Engineer: A tyrosine sits on a strand beside a patch of phenylalanines in our target, a cupin domain-containing protein from Bacillales. The binder is a 74-residue minibinder.

Target: MLEESHDGQGFLRKVRAYQSNDFSTNIDFIDYIEVPPGVTIGHHQHANNEEIYFIVEGTGQMGIEDRVLTVESGNVIVNPVYGSHSLINTSQAVMKVFIFQVSK

Starting design: SYKAYGLSQEGVQLFVDIIKQIGEKDPANRKNAEEFFKKYKKAKTHTQQVEAIKQFYFKLADVAEEKNGFQFHQ

Here is the predicted structure of the unmutated complex.
Amino acid sequence: MLEESHDGQGFLRKVRAYQSNDFSTNIDFIDYIEVPPGVTIGHHQHANNEEIYFIVEGTGQMGIEDRVLTVESGNVIVNPVYGSHSLINTSQAVMKVFIFQVSK
Amino acid sequence: SYKAYGLSQEGVQLFVDIIKQIGEKDPANRKNAEEFFKKYKKAKTHTQQVEAIKQFYFKLADVAEEKNGFQFHQ
């Protein structure tokens, strides 16, 4: 089953692989997400944490602050503390993404 | 500010360090981490290193799905 994440559009598949009690560092969680064509992870404002997106498969567009960039397999995007970001799968294939949240 | 790039040497090392911690802390992923390090030691190119990293994280997701099932998020 698919779910929308971070107040986006549509549904995506999400698996939380780890959370903070699995590490002795400041990593909050590691999530794996499958994003179907046309699905978004919506804009949201982060608190005192960074989110790192590792695009392992697929292409799409990512909004970060007031910018939009194209992302593809192999890209690593660091989203700053207190910022906002979004991701949309603009392709016709499923995007596969890992998200690491790191608190500061 | 933000940063977008392909996996750099620092990015590879970050993900490798995370895999090491998972292998030390989580019995369910210990063998997957050991298999990763065997592949990583043999890797001769950054492409091979990145591929080994991707393969480990896909196995991590499989283990998590097997334990907990898929979760829906909005």

Analyst: Every structure and outcome here is computed rather than measured, with binding predicted from a model's assessment of the interface.

Engineer: What happens with alanine in place of Phe58 and lysine in place of Leu60, in the binder's third helix?

Analyst: Predicted affinity decreases sharply. Phe58 originally lies against the target's Tyr32, Val56 and Lys96, and Leu60 against its Ala17 and Tyr18. Lost hydrophobic packing is a plausible cause, but the variant cannot be placed reliably.

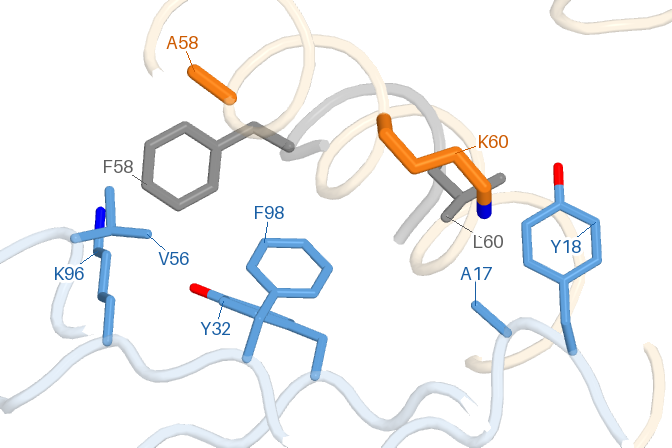
Alanine in place of Phe58 and lysine in place of Leu60, old side chains gray and new orange, with target residues including Tyr18 and Tyr32 in blue. Each close-up shows one of several predicted models, with close polar atoms joined by dashes; the text follows the consensus of the predictions, so the two can differ.

Engineer: And alanine in place of Leu60, with glutamine in place of Ala64, a turn along?

Analyst: The pair is predicted to weaken binding. Both original residues touch target Ala17, which may prefer nonpolar neighbours, though the new arrangement is uncertain.

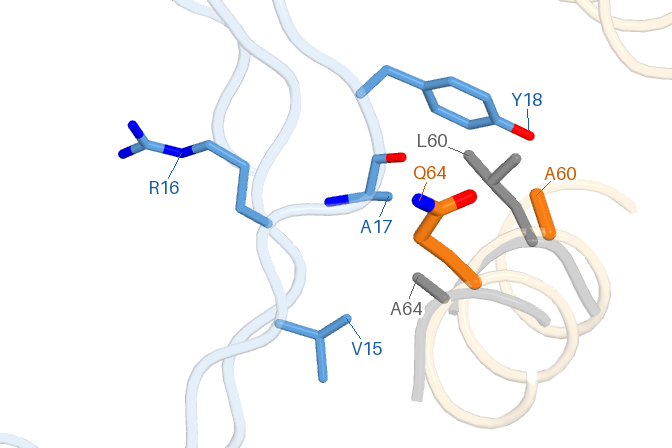
Alanine in place of Leu60 and glutamine in place of Ala64, near target Ala17 and Tyr18.

Engineer: What about tyrosine in place of Leu60 alone?

Analyst: Predicted affinity decreases. The ring may fit less well than leucine beside target Ala17 and Tyr18, but no dependable structure confirms that.

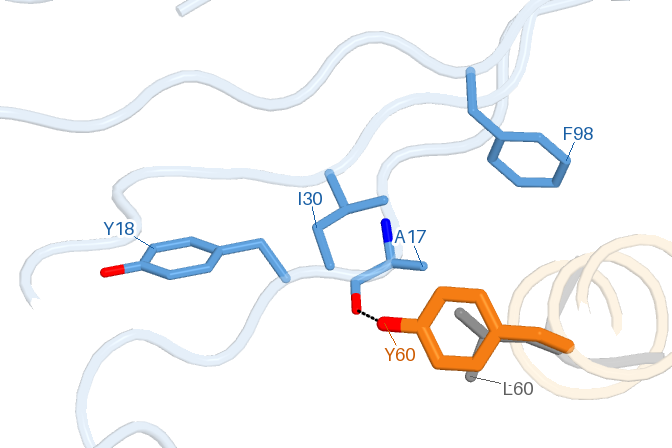
Tyrosine in place of Leu60, with target Ala17, Tyr18, Ile30 and Phe98.

Engineer: Phenylalanine in place of Asp26, in a loop?

Analyst: That is predicted to weaken binding. Asp26 hydrogen-bonds to target Tyr18, which phenylalanine's side chain cannot do. This may be why, although the variant's position is unresolved.

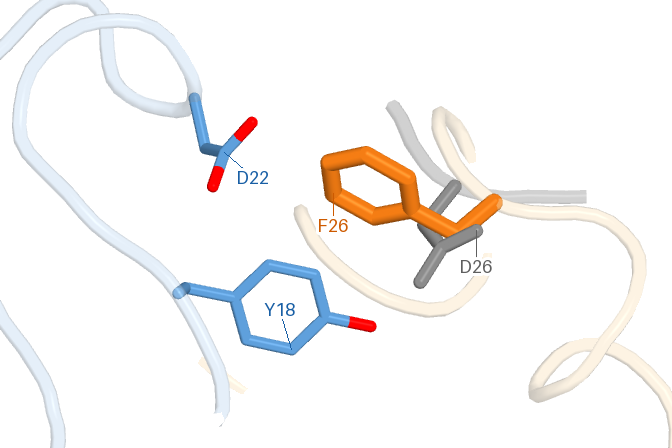
Phenylalanine in place of Asp26, beside target Tyr18 and Asp22.

Engineer: How about phenylalanine in place of Gln21, in the first helix, and tryptophan in place of His73, in the tail?

Analyst: Predicted affinity is essentially unchanged. Phe21 keeps glutamine's contact with target Phe23 and adds Thr25. Trp73 still touches target Lys14 and gains Glu3, Ser5 and Leu12. The added contacts bring no evident benefit, so the starting design remains the baseline.

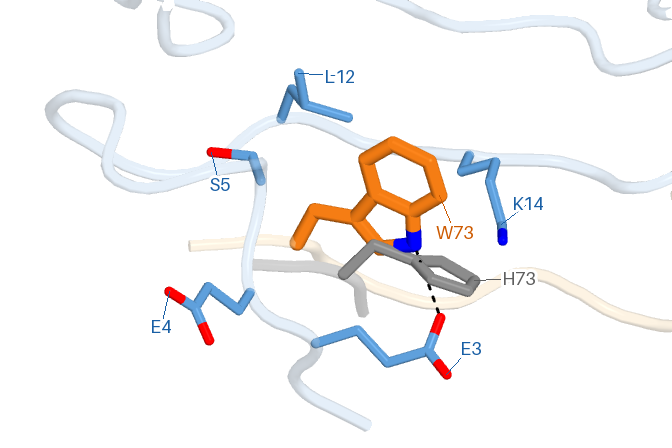
Tryptophan in place of His73, among target Glu3, Ser5, Leu12 and Lys14.

Engineer: Leucine in place of Ala64, with methionine in place of Phe70 in the tail?

Analyst: Predicted affinity increases greatly, and this becomes the baseline. Where alanine meets only target Ala17, Leu64 also reaches Tyr32 and Phe98, plausibly filling a hydrophobic gap. Met70 retains target Arg13 and adds Val15. The binder also shifts, bringing its Leu14 against target Thr25 and Val102 while giving up some other contacts. Neither mutation can take sole credit.

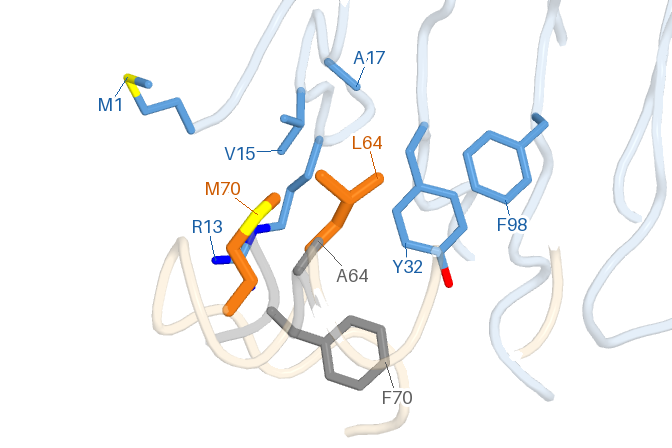
Leucine in place of Ala64 and methionine in place of Phe70, with the old binder superimposed on the new pose, near target Arg13, Val15, Tyr32 and Phe98.

Engineer: Asparagine in place of Ile18 and valine in place of Asn68, in the first and third helices?

Analyst: Together they are predicted to weaken binding severely. Ile18 nestles against target Phe23, Ile27 and Ile30, which polar asparagine hardly reaches. That loss probably outweighs position 68 extending from target Val15 to Arg13 and Tyr32.

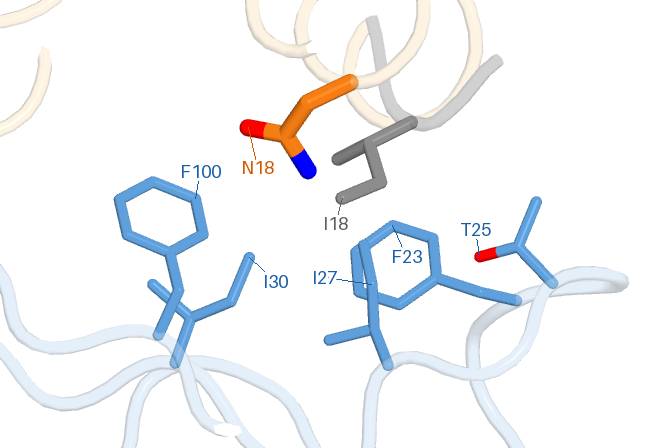
Asparagine in place of Ile18, facing target Phe23, Ile27 and Ile30.

Engineer: What does leucine in place of Tyr57 do, in the third helix?

Analyst: It is predicted to strengthen binding and joins the baseline. Both side chains meet target Phe54, Phe98 and Phe100, so contacts alone don't explain it. Perhaps a smaller residue without a hydroxyl suits this oily patch better.

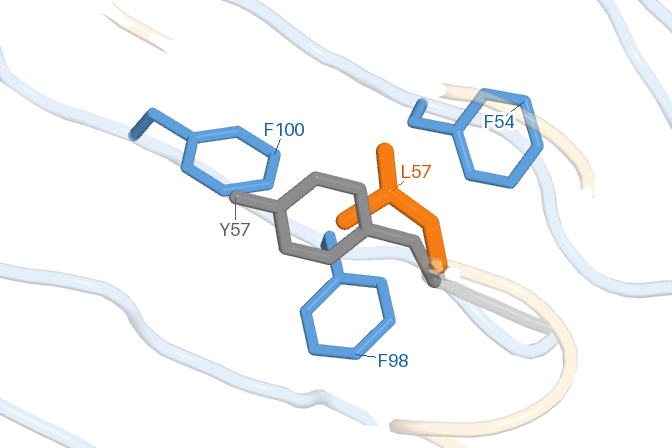
Leucine in place of Tyr57, against target Phe54, Phe98 and Phe100.

Engineer: In the same helix, leucine in place of Gln55 and tyrosine in place of Asn68?

Analyst: Predicted binding stays about level, and the baseline stands. Position 55 has no lasting contact either way, and Tyr68 touches target Val15 just as asparagine does.

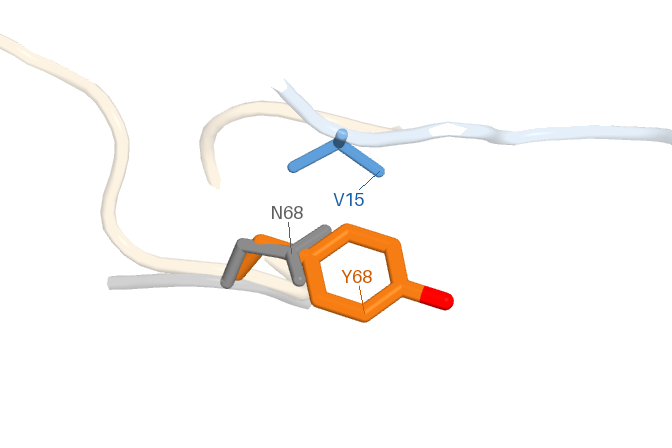
Tyrosine in place of Asn68, beside target Val15.

Engineer: Lysine in place of Glu65, also in that helix?

Analyst: Predicted affinity decreases steeply. Glu65 hydrogen-bonds to target Tyr32 and forms a salt bridge with target Lys96. Lysine loses these and only grazes target Glu34, suggesting that the site wants a negative charge.

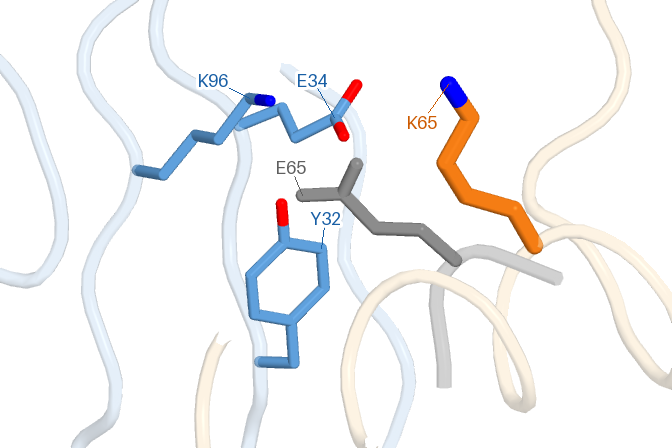
Lysine in place of Glu65, with target Tyr32, Glu34 and Lys96.

Engineer: And aspartate in place of Glu65, with threonine in place of Gln21?

Analyst: There is little predicted change, and neither is kept. Aspartate preserves the hydrogen bond and salt bridge, though it lies near the like-charged target Glu34. Thr21 retains target Phe23 but gives up hydrogen bonding to Ser24.

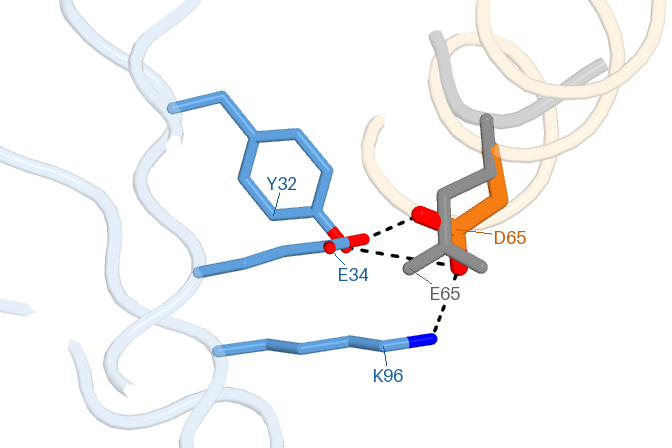
Aspartate in place of Glu65, with target Tyr32, Glu34 and Lys96.

Engineer: Proline in place of Leu14 and alanine in place of Lys54, in the first and third helices?

Analyst: This variant is predicted to weaken binding. Pro14 loses target Thr25 and Val102, and proline may also distort the helix. Ala54 still touches target Phe54 but lacks lysine's hydrogen bond to the target's Gly74 backbone. Either mutation could be responsible.

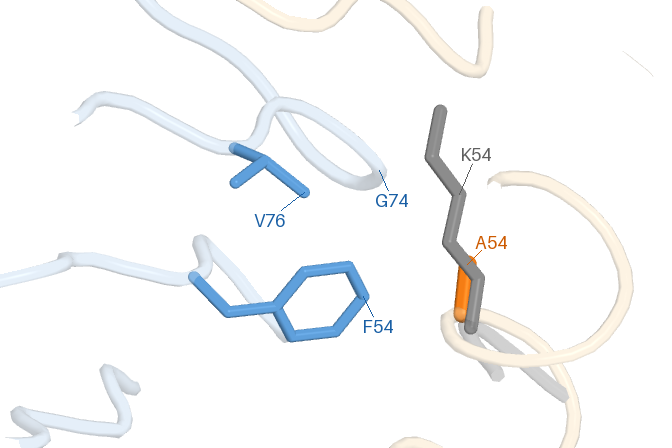
Alanine in place of Lys54, near target Phe54, Gly74 and Val76.

Engineer: What about aspartate in place of Lys54, with isoleucine in place of Leu7 in the opening loop?

Analyst: Predicted affinity decreases by a wide margin. Ile7 keeps leucine's contact with target Val76, while Asp54 scarcely meets target Phe54 and Gly74. As with alanine, losing lysine's reach and hydrogen bond may matter, but contacts change elsewhere too.

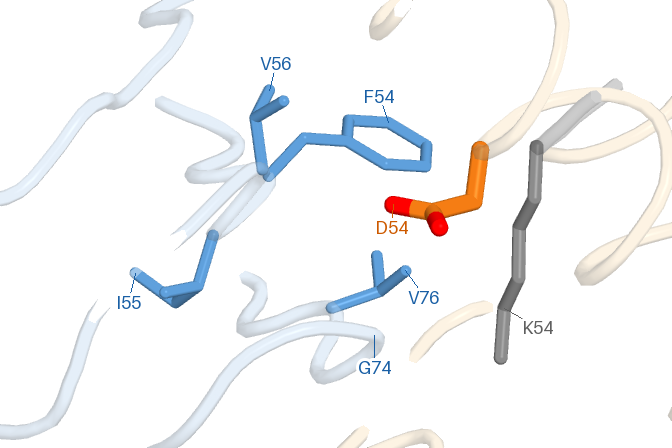
Aspartate in place of Lys54, near target Phe54, Ile55 and Gly74.

Engineer: Tryptophan in place of Gln21?

Analyst: Binding is predicted to weaken. Tryptophan keeps target Phe23 and trades Ser24 for Tyr18 and Asp22. The threonine variant gives up Ser24 without evident cost, so bulk is a likelier cause: binder Lys25 loses its hydrogen bond to target Asp22, and binder Leu14 leaves target Thr25.

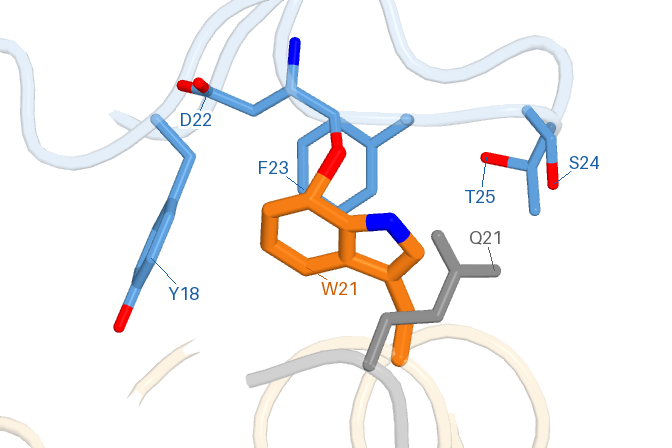
Tryptophan in place of Gln21, among target Tyr18, Asp22, Phe23 and Ser24.

Engineer: Tryptophan in place of Tyr5, in the opening loop, plus tyrosine in place of Ile18?

Analyst: A large decrease in affinity is predicted. Trp5 loses tyrosine's hold on target Leu69 and Ile77. Binder Tyr18 keeps target Phe23 and Ile27 and hydrogen-bonds to the Asn26 backbone, but loses Ile30. Either larger side chain may fit poorly.

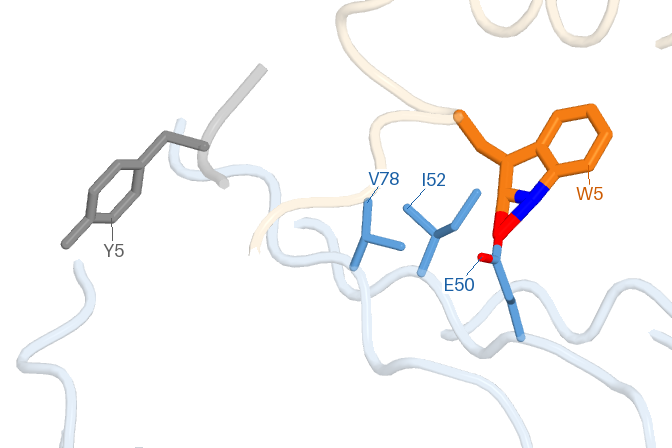
Tryptophan in place of Tyr5, with the old binder superimposed on the new pose, and target Glu50, Ile52 and Val78.

Engineer: Methionine in place of Leu14, with glycine in place of Ala61 in the third helix?

Analyst: They are predicted to weaken binding greatly. Ala61 rests against target Tyr32, Val56 and Phe98, whereas glycine makes little contact and may loosen the helix. Met14 keeps target Val102 and swaps Thr25 for Ile27 and Ile52, while binder Phe15 and Ile18 lose some packing. The mutations' effects cannot be separated.

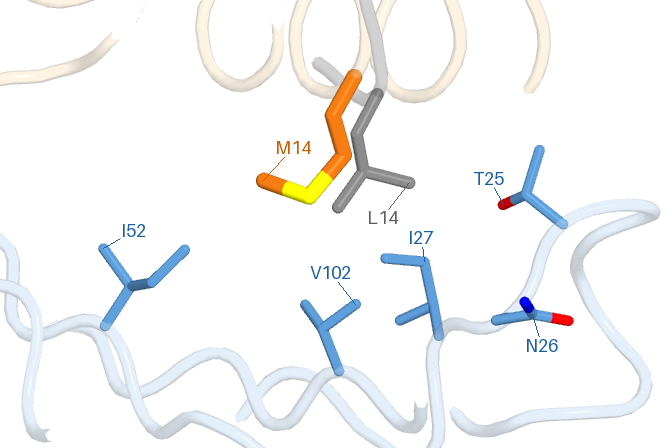
Methionine in place of Leu14, near target Thr25, Ile27, Ile52 and Val102.

Engineer: Which design comes out best?

Analyst: The one with leucine in place of Tyr57, leucine in place of Ala64 and methionine in place of Phe70. Its interface is confidently modelled, and its predicted affinity is far above the starting design's.

Final design: SYKAYGLSQEGVQLFVDIIKQIGEKDPANRKNAEEFFKKYKKAKTHTQQVEAIKQFLFKLADVLEEKNGMQFHQ

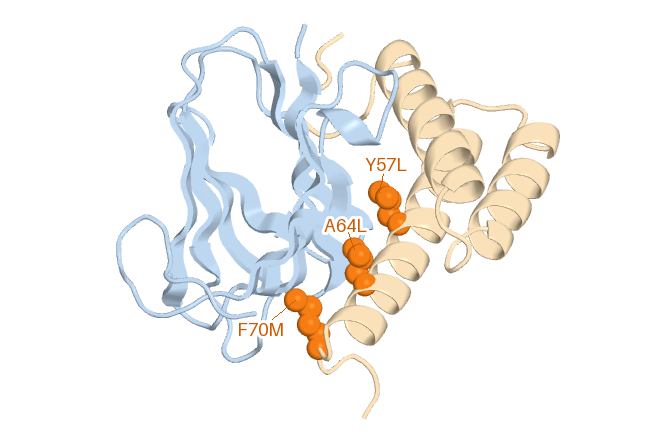
The whole final complex, target pale blue and binder pale orange, with side chains that differ from the start as orange spheres.

Engineer: So what does this target want from a binder?

Analyst: The predictions favor aliphatic side chains over the target's aromatic surface: leucines at binder positions 57, 60 and 64, around target Phe98. They also favor an acidic residue at 65, facing target Tyr32 and Lys96. Evidence from paired mutations, which is less direct, supports the binder's Leu14, Ile18, Ala61 and Met70 for packing, and Lys54 for reach and hydrogen bonding. Leu64, too, rests on a paired result. The predictions argue against a positive charge at 65, tyrosine at 60, tryptophan at 21 and phenylalanine at 26, and probably against polar or bulky residues at 18, short ones at 54, and proline or glycine in the contacting helices.